The target is biotin synthase from Alphaproteobacteria.

Target sequence: MLPPKIFMTDRHRLPNWKEVLLTLPEGTGVILRDYDAPDRKKMAEQVADICAARGLVLSIGGDPELALALGAGLHMPEKQGPTLFRHLSRIPANALVTLSVHSARGVISARQVSVDAVLISPVFPTNSHPNAATLGPMRFASLVKDCPCPVYALGGMSETRLKRLGTFRAHNVVGYAAIEAFAV

Starting minibinder sequence: LRELQKAVLDFLFVFFGNEIPKGVEEARKAGLSEEETHEIKKALQKIYSEKYNKVDKIFEKLIKKAEK

The predicted pose of the binder on its target:
Amino acid sequence: MLPPKIFMTDRHRLPNWKEVLLTLPEGTGVILRDYDAPDRKKMAEQVADICAARGLVLSIGGDPELALALGAGLHMPEKQGPTLFRHLSRIPANALVTLSVHSARGVISARQVSVDAVLISPVFPTNSHPNAATLGPMRFASLVKDCPCPVYALGGMSETRLKRLGTFRAHNVVGYAAIEAFAV
Amino acid sequence: LRELQKAVLDFLFVFFGNEIPKGVEEARKAGLSEEETHEIKKALQKIYSEKYNKVDKIFEKLIKKAEK
Repeated sequence: MLPPKIFMTDRHRLPNWKEVLLTLPEGTGVILRDYDAPDRKKMAEQVADICAARGLVLSIGGDPELALALGAGLHMPEKQGPTLFRHLSRIPANALVTLSVHSARGVISARQVSVDAVLISPVFPTNSHPNAATLGPMRFASLVKDCPCPVYALGGMSETRLKRLGTFRAHNVVGYAAIEAFAV
Repeated sequence: LRELQKAVLDFLFVFFGNEIPKGVEEARKAGLSEEETHEIKKALQKIYSEKYNKVDKIFEKLIKKAEK
């Protein structure tokens, strides 16, 4: 079962990430990002323990071996589609497999891997990257149209902005992923 | 050999990627549930990932031999 929403970790933007995890409804997805954390394995173990206790759906970003060790799902950046494919033979059937998508090339990669869902980003501007180019609703809808799998919108997302995207036009948009929308 | 390895693996990635949706579509046509169809998809992913990795290993052995 796909999570209705996904919390993406970033302990620099949300130092209280443990408190956030404790507030999430059961069945909420969690993607461990924090790629450059010097203690990432320890953080991942802490996140995994909380997710197990809270009934949250954990995926590990960017590290297939860590995901396997924790029995978690696997999330990969857009450029790592072939890497993700390499590891599918070892991933349990019940583990969530997702890919970041920013472009038509990413949609092609998601199809080729047959991922369980994609995170399409960045839809809207974020506080951390206010001047970065974003997709906006129209290009987001265009990528979703070509996507053969469930989609989460990512980048400046909230419940209000999810409604703005006009999910009525694309039934495969199942929810959104965010960092700060989950702040407590 | 590294360039040939990349070309063959890129081909297999595209080829296997096109085959998985075909198998999933056939499962749906046969009337399998979404859960059963998901199991077929995961099985196809596993099989094709294993074949991809086997070819990669063959190339790695050939490259090691050539580097001697």

All structures here are computed, and effects on binding are inferred from those models rather than measured.

## Candidate 1

The binder receives asparagine in place of Phe13 and glutamine in place of Ile20, both in helix 1. Phe13 rests against target Gly81, Pro82, Phe85, Gln112 and Val113, while Ile20 grazes target Phe85 and Ser114. The candidate is expected to be a much weaker binder, so the starting design remains the baseline. No reliable complex emerges, probably because polar amides cover this largely hydrophobic patch poorly.

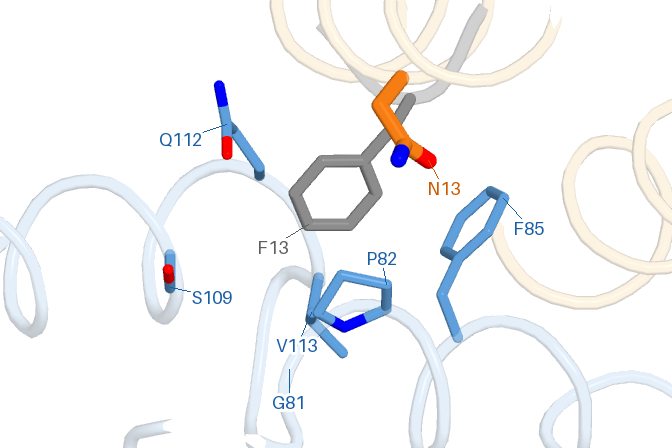
Asparagine (orange) in place of Phe13 (gray), overlaid on the baseline pose near target Pro82, Phe85 and Val113 (blue). Throughout, dashed lines are the polar contacts of just the one model drawn; the text goes by what most predictions agree on, which may be fewer bonds.

## Candidate 2

This candidate has glutamine in place of Val14 and, in helix 2, isoleucine in place of Gln45. Val14 brushes target Gln112; Gln45 contacts target Leu88 and hydrogen-bonds to the backbone of Val113 and Ser114. A much weaker binder is expected. Its placement is uncertain, plausibly because isoleucine cannot supply those hydrogen bonds.

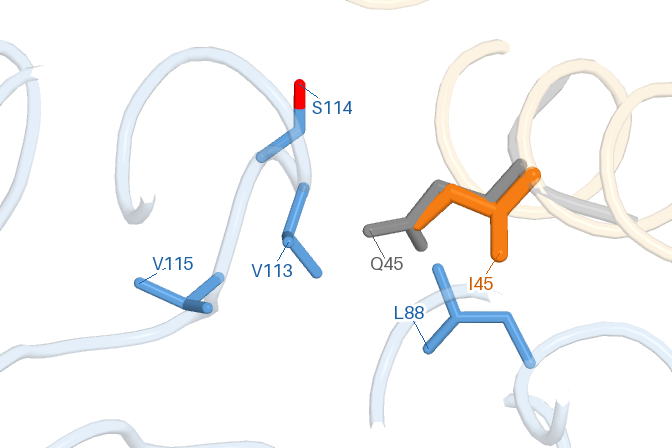
Isoleucine in place of Gln45, overlaid on the baseline pose near target Leu88, Val113 and Ser114.

## Candidate 3

Helix 2 takes glutamine in place of Glu39 and arginine in place of Lys42. Glu39 has no persistent contact, whereas Lys42 touches target Ala93, bonds to the Ala95 backbone and forms a salt bridge with Asp116. This is expected to be a stronger binder and becomes the baseline. Arg42 keeps those interactions and adds a hydrogen bond to the target's Ala93 backbone, although binder Lys46 loses its bond to target Ser89. Arginine's additional donors may suit these exposed carbonyls, but neither mutation is tested alone.

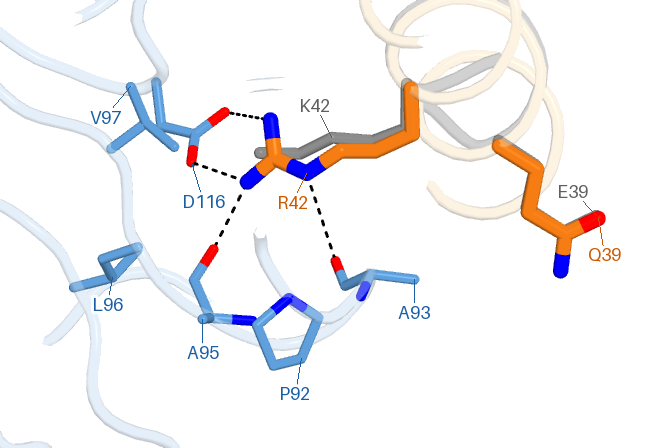
Arginine in place of Lys42 and glutamine in place of Glu39, with target Ala93, Ala95 and Asp116.

## Candidate 4

The mutations are tyrosine in place of Arg42, which engages target Ala93, Ala95 and Asp116, and asparagine in place of Lys46, which lies against target Ser89. The result is expected to be a far weaker binder. It has no dependable pose, perhaps because tyrosine lacks arginine's charge and multiple donors.

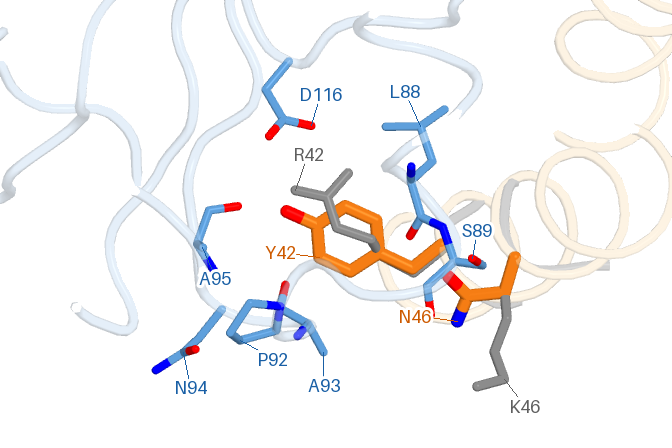
Tyrosine in place of Arg42 and asparagine in place of Lys46, overlaid on the baseline pose near target Ser89, Ala93 and Asp116.

## Candidate 5

Lysine in place of Ala7 and alanine in place of Gly23 accompany lysine in place of Arg42. Of the three, only Arg42 steadily contacts the target, at Ala93, Ala95 and Asp116. A weaker binder is expected, and its pose is unresolved. Losing arginine may contribute, but the starting design docks with Lys42, so the helix 1 mutations may also matter.

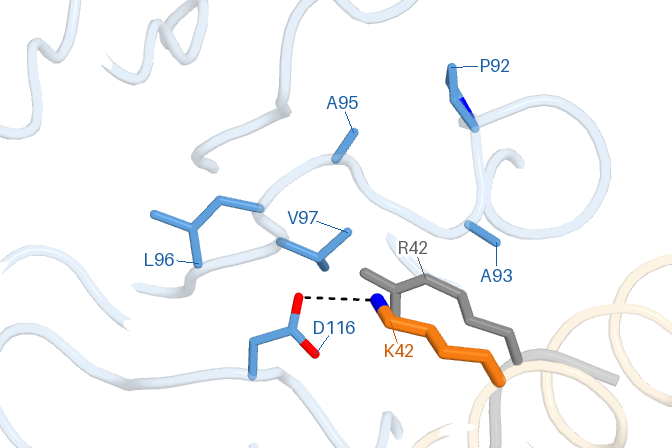
Lysine in place of Arg42, with target Ala93, Ala95 and Asp116.

## Candidate 6

Tyrosine appears in place of both His38 and Asn53 in helix 2. His38 hydrogen-bonds to the backbone of target Ala93; Asn53 leans on target Arg86 and bonds to its backbone. This candidate is expected to be a weaker binder. With no trustworthy pose the cause is unclear, though a bulky ring may fail to reproduce asparagine's bond.

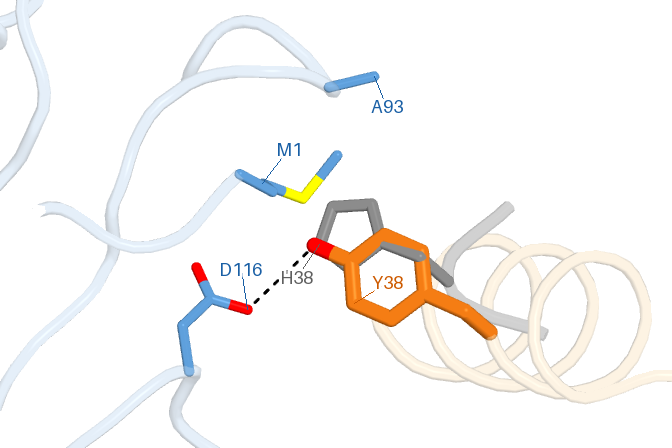
Tyrosine in place of His38, with target Met1, Ala93 and Asp116.

## Candidate 7

Tyrosine in place of His38 returns, with tyrosine in place of Phe16 and glutamate in place of Lys29. His38 bonds to target Ala93, Phe16 meets target Phe85, and Lys29 has no lasting contact. The candidate is expected to be a comparable binder, and the baseline stands. Tyr16 preserves the ring contact, while Tyr38 touches and hydrogen-bonds to target Asp116. This tolerance suggests that candidate 6 suffers mainly at position 53.

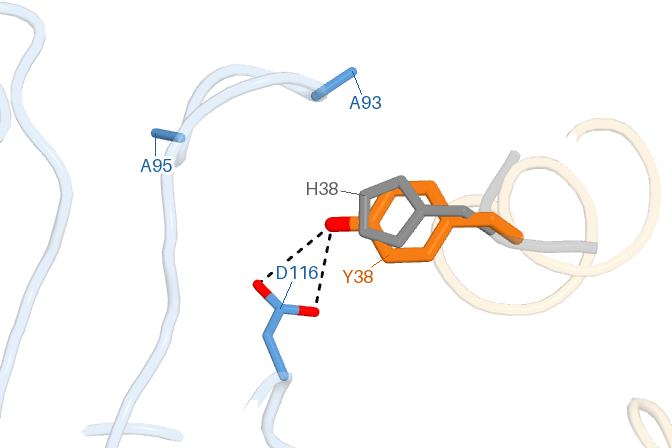
Tyrosine in place of His38, with target Ala93, Ala95 and Asp116.

## Candidate 8

Tyrosine in place of Phe16, beside target Phe85, is paired with leucine in place of Gln45, which contacts target Leu88, Val113 and Ser114. The pair is expected to give a much weaker binder. No convincing complex forms. Since Tyr16 appears tolerated in candidate 7, losing glutamine's hydrogen bonds is the likelier cause.

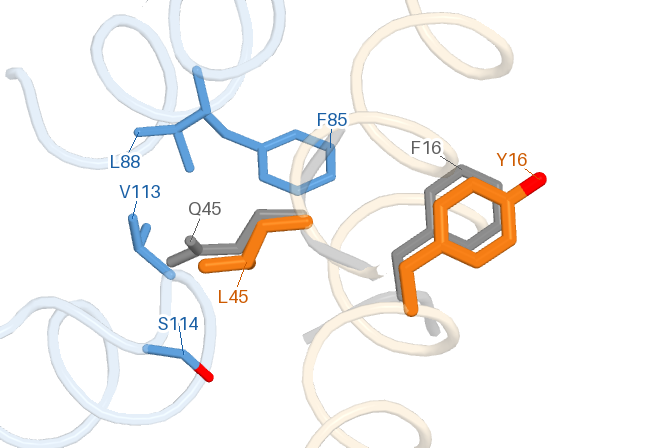
Leucine in place of Gln45 and tyrosine in place of Phe16, with target Phe85, Leu88, Val113 and Ser114.

## Candidate 9

Helix 1 receives aspartate in place of Asn18, which lacks a stable contact, and threonine in place of Pro21, which skims target Arg111 and Ser114. A stronger binder is expected, and both mutations are kept. Thr21 remains peripheral, Asp18 grazes target Gln112, and binder Ile20 now settles against target Phe85. Removing proline may let the helix sit more closely.

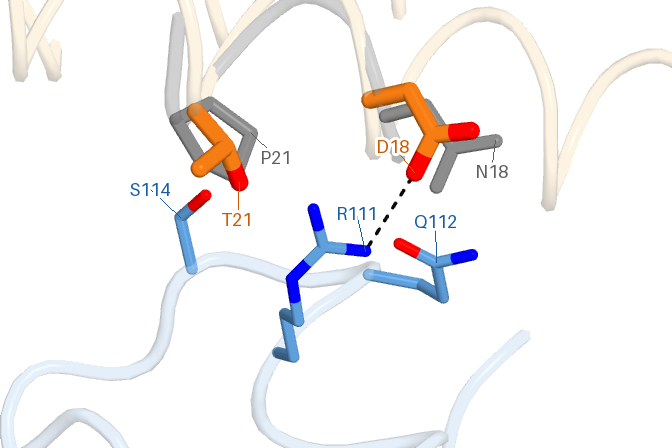
Threonine in place of Pro21 and aspartate in place of Asn18, with target Arg111, Gln112 and Ser114.

## Candidate 10

This candidate carries alanine in place of Gln45, the partner of target Leu88, Val113 and Ser114, and arginine in place of Lys46, next to target Ser89. It is expected to be a far weaker binder. Arg46 bonds to the target backbone at Leu88, Ser89 and Ile91, but Ala45 scarcely reaches the surface. Binder Lys41 trades its salt bridge for a backbone bond, and binder Ile20 and Ser49 lose packing. The new bonds apparently cannot compensate for losing glutamine.

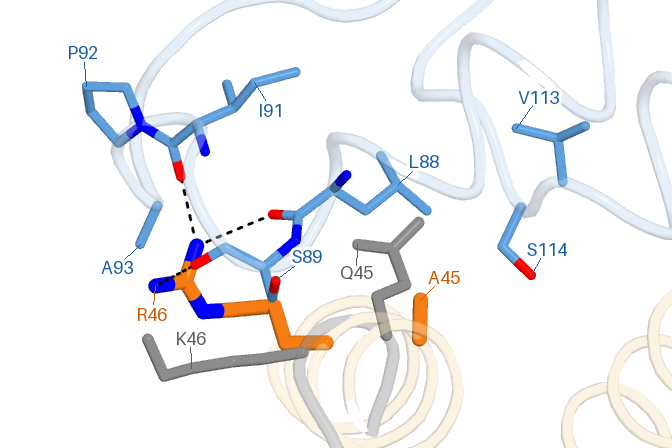
Arginine in place of Lys46 and alanine in place of Gln45, with target Leu88, Ser89, Ile91 and Ser114.

## Candidate 11

Valine goes in place of Phe13, which spans the target patch from Pro82 to Val113, and tryptophan in place of Lys46, beside target Ser89. The expectation is a weaker binder. Trp46 touches and bonds to target Ser89, but Val13 reaches only target Phe85 and Gln112, and binder Arg42 loses its bond to target Ala93. Valine is probably too small to replace the ring.

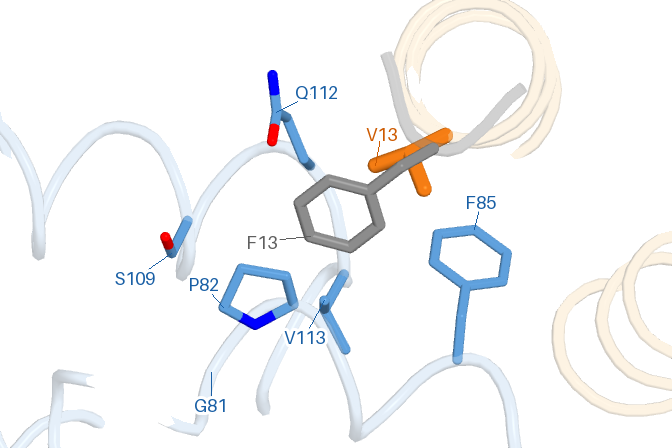
Valine in place of Phe13, with target Pro82, Phe85, Gln112 and Val113.

## Candidate 12

The binder takes histidine in place of Phe16, threonine in place of Ile20 and isoleucine in place of Lys41. Phe16 and Ile20 contact target Phe85; Lys41, in helix 2, bonds to the target's Ser114 backbone and pairs with Asp116. A much weaker binder is expected. It cannot be placed reliably, plausibly because hydrophobic packing and charge pairing suffer together.

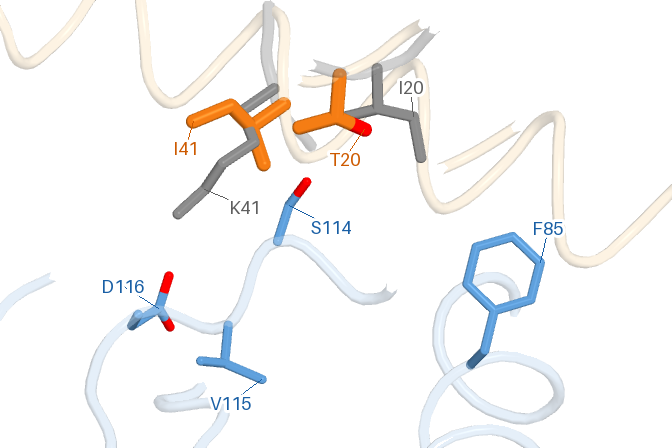
Isoleucine in place of Lys41 and threonine in place of Ile20, overlaid on the baseline pose near target Phe85, Ser114 and Asp116.

## Candidate 13

Tyrosine in place of Phe13 comes with leucine in place of Ser49. Phe13 covers the patch around target Phe85, while Ser49 hydrogen-bonds to the target backbone at Phe85, Arg86 and Ser89. This is expected to be a far weaker binder, with no credible pose. Leucine cannot make serine's bonds and may crowd the target helix; tyrosine's hydroxyl may also fit poorly.

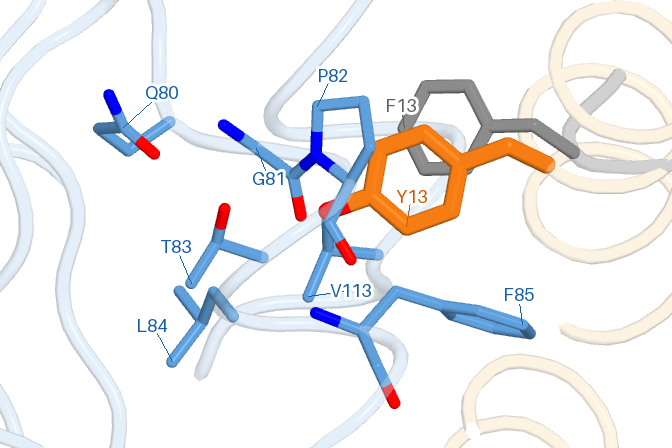
Tyrosine in place of Phe13, overlaid on the baseline pose near target Gly81, Pro82 and Phe85.

## Candidate 14

Helix 2 carries leucine in place of His38, phenylalanine in place of Lys46 and alanine in place of Glu50. His38 now only brushes target Ala93 and Asp116; the other two rest on target Ser89. Together they are expected to yield a much weaker binder. Phe46 keeps its contact, Leu38 and Ala50 touch only lightly, and binder Lys41 gains a bond to the target's Val115 backbone. These modest shifts do not explain so large a loss.

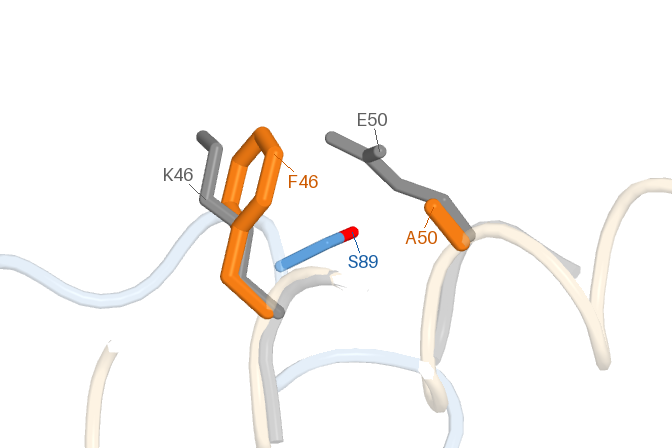
Phenylalanine in place of Lys46 and alanine in place of Glu50, with target Ser89.

## Candidate 15

Asparagine in place of Phe13 is combined with tryptophan in place of Asp56. Phe13 fills the hydrophobic patch, and Asp56 forms a salt bridge with target Arg86. The candidate is expected to be a much weaker binder. Asn13 bonds to the target's Pro82 backbone but packs only against Phe85, while Trp56 lies on target Arg86. Reduced packing and the missing charge pair probably both contribute.

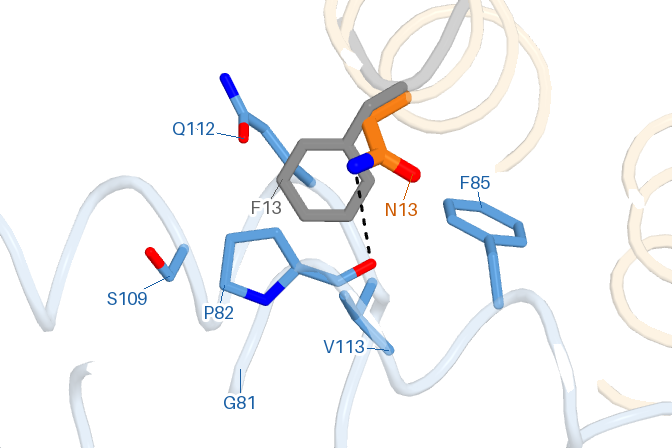
Asparagine in place of Phe13, with target Pro82, Phe85 and Val113.

## Candidate 16

Tyrosine in place of His38 is joined by glutamate in place of Lys65 and aspartate in place of Glu67. His38 grazes target Ala93 and Asp116; the two C-terminal residues have no sustained contact. A stronger binder is expected, and all three mutations enter the baseline. Tyr38 contacts target Met1 and Asp116 and hydrogen-bonds to Asp116 and the Ala93 backbone. Its reach may help, though candidate 7 suggests that any benefit depends on context.

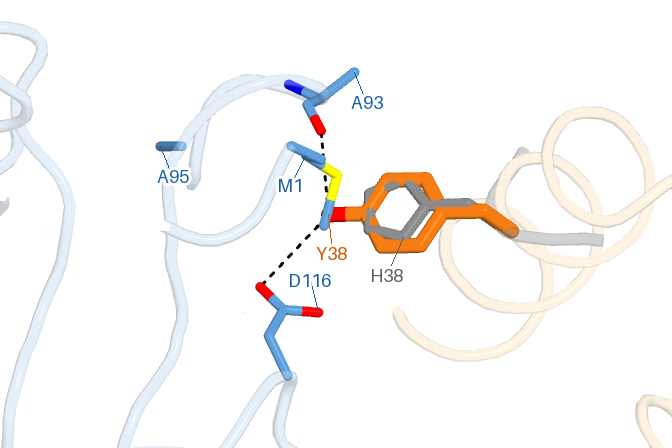
Tyrosine in place of His38, with target Met1, Ala93, Ala95 and Asp116.

## Candidate 17

The mutations are tyrosine in place of Thr21, valine in place of Lys41 and threonine in place of Lys46. Thr21 skims target Arg111 and Ser114, Lys41 engages target Ser114 and Asp116, and Lys46 touches target Ser89. This is expected to be a far weaker binder. As in candidate 12, the pose is unresolved, possibly because a nonpolar residue cannot replace Lys41.

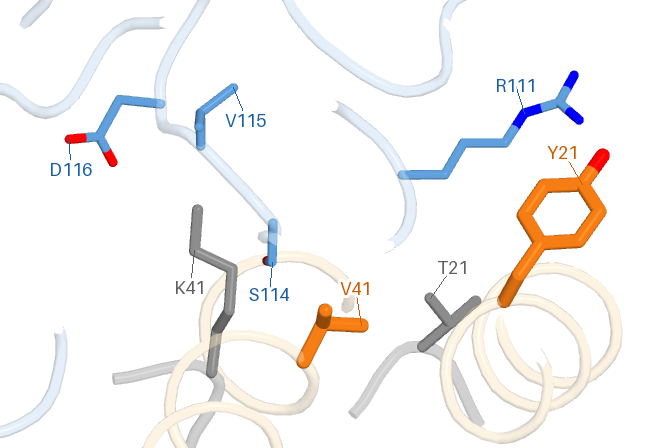
Valine in place of Lys41 and tyrosine in place of Thr21, with target Arg111, Ser114 and Asp116.

## Candidate 18

The binder receives threonine in place of Val8, lysine in place of Glu19 and threonine in place of Ile40, none of which steadily contacts the target. It is expected to be a stronger binder and becomes the baseline. The new residues also lack stable contacts, and binder Tyr38 loses its hydrogen bond to target Asp116, so the contacts leave the gain unexplained.

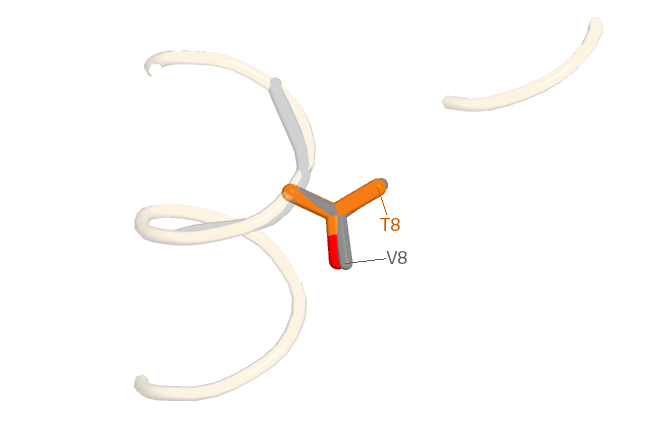
Threonine in place of Val8, with no target residue near enough to draw.

## Final design and target preferences

Candidate 18 is the best overall and is expected to be a much stronger binder than the starting design. It combines the mutations of candidates 3, 9, 16 and 18, and its interface is modelled with confidence.

Final sequence: LRELQKATLDFLFVFFGDKITKGVEEARKAGLSEEETYQTKRALQKIYSEKYNKVDKIFEKLIKEADK

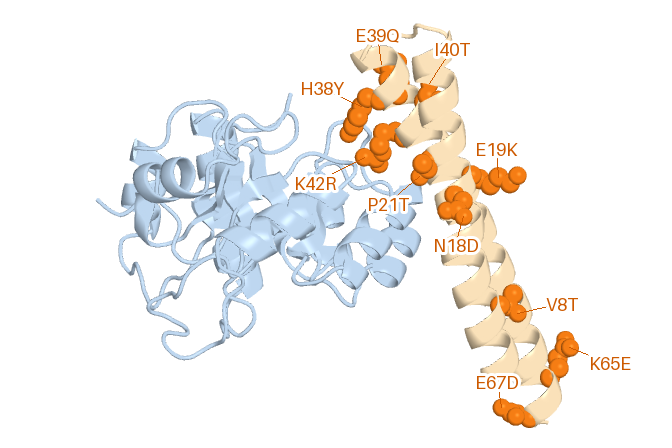
The final complex, with the target pale blue, the binder pale orange and side chains that differ from the start as orange spheres.

On binder helix 1, the predictions favor hydrophobic cover for target Phe85 and its neighbors: phenylalanine at 13, an aromatic ring at 16 and isoleucine at 20. Aspartate at 18, which bonds to target Gln112 in the final model, is favored together with threonine at 21.

On helix 2, they favor polar side chains that bond to exposed target backbone, notably Arg42, Gln45, a small Ser49 and Asn53. Binder Lys41 and Asp56 complement the charges of target Asp116 and Arg86, respectively, and tyrosine fits at 38.

The predictions disfavor smaller or more polar residues at 13, nonpolar residues at 41 or 45, and bulky uncharged replacements at 42, 49, 53 or 56. Every candidate that replaces Lys46 also fares worse, even when it adds hydrogen bonds there. Because mutations always come in groups, each of these single-position preferences remains an inference.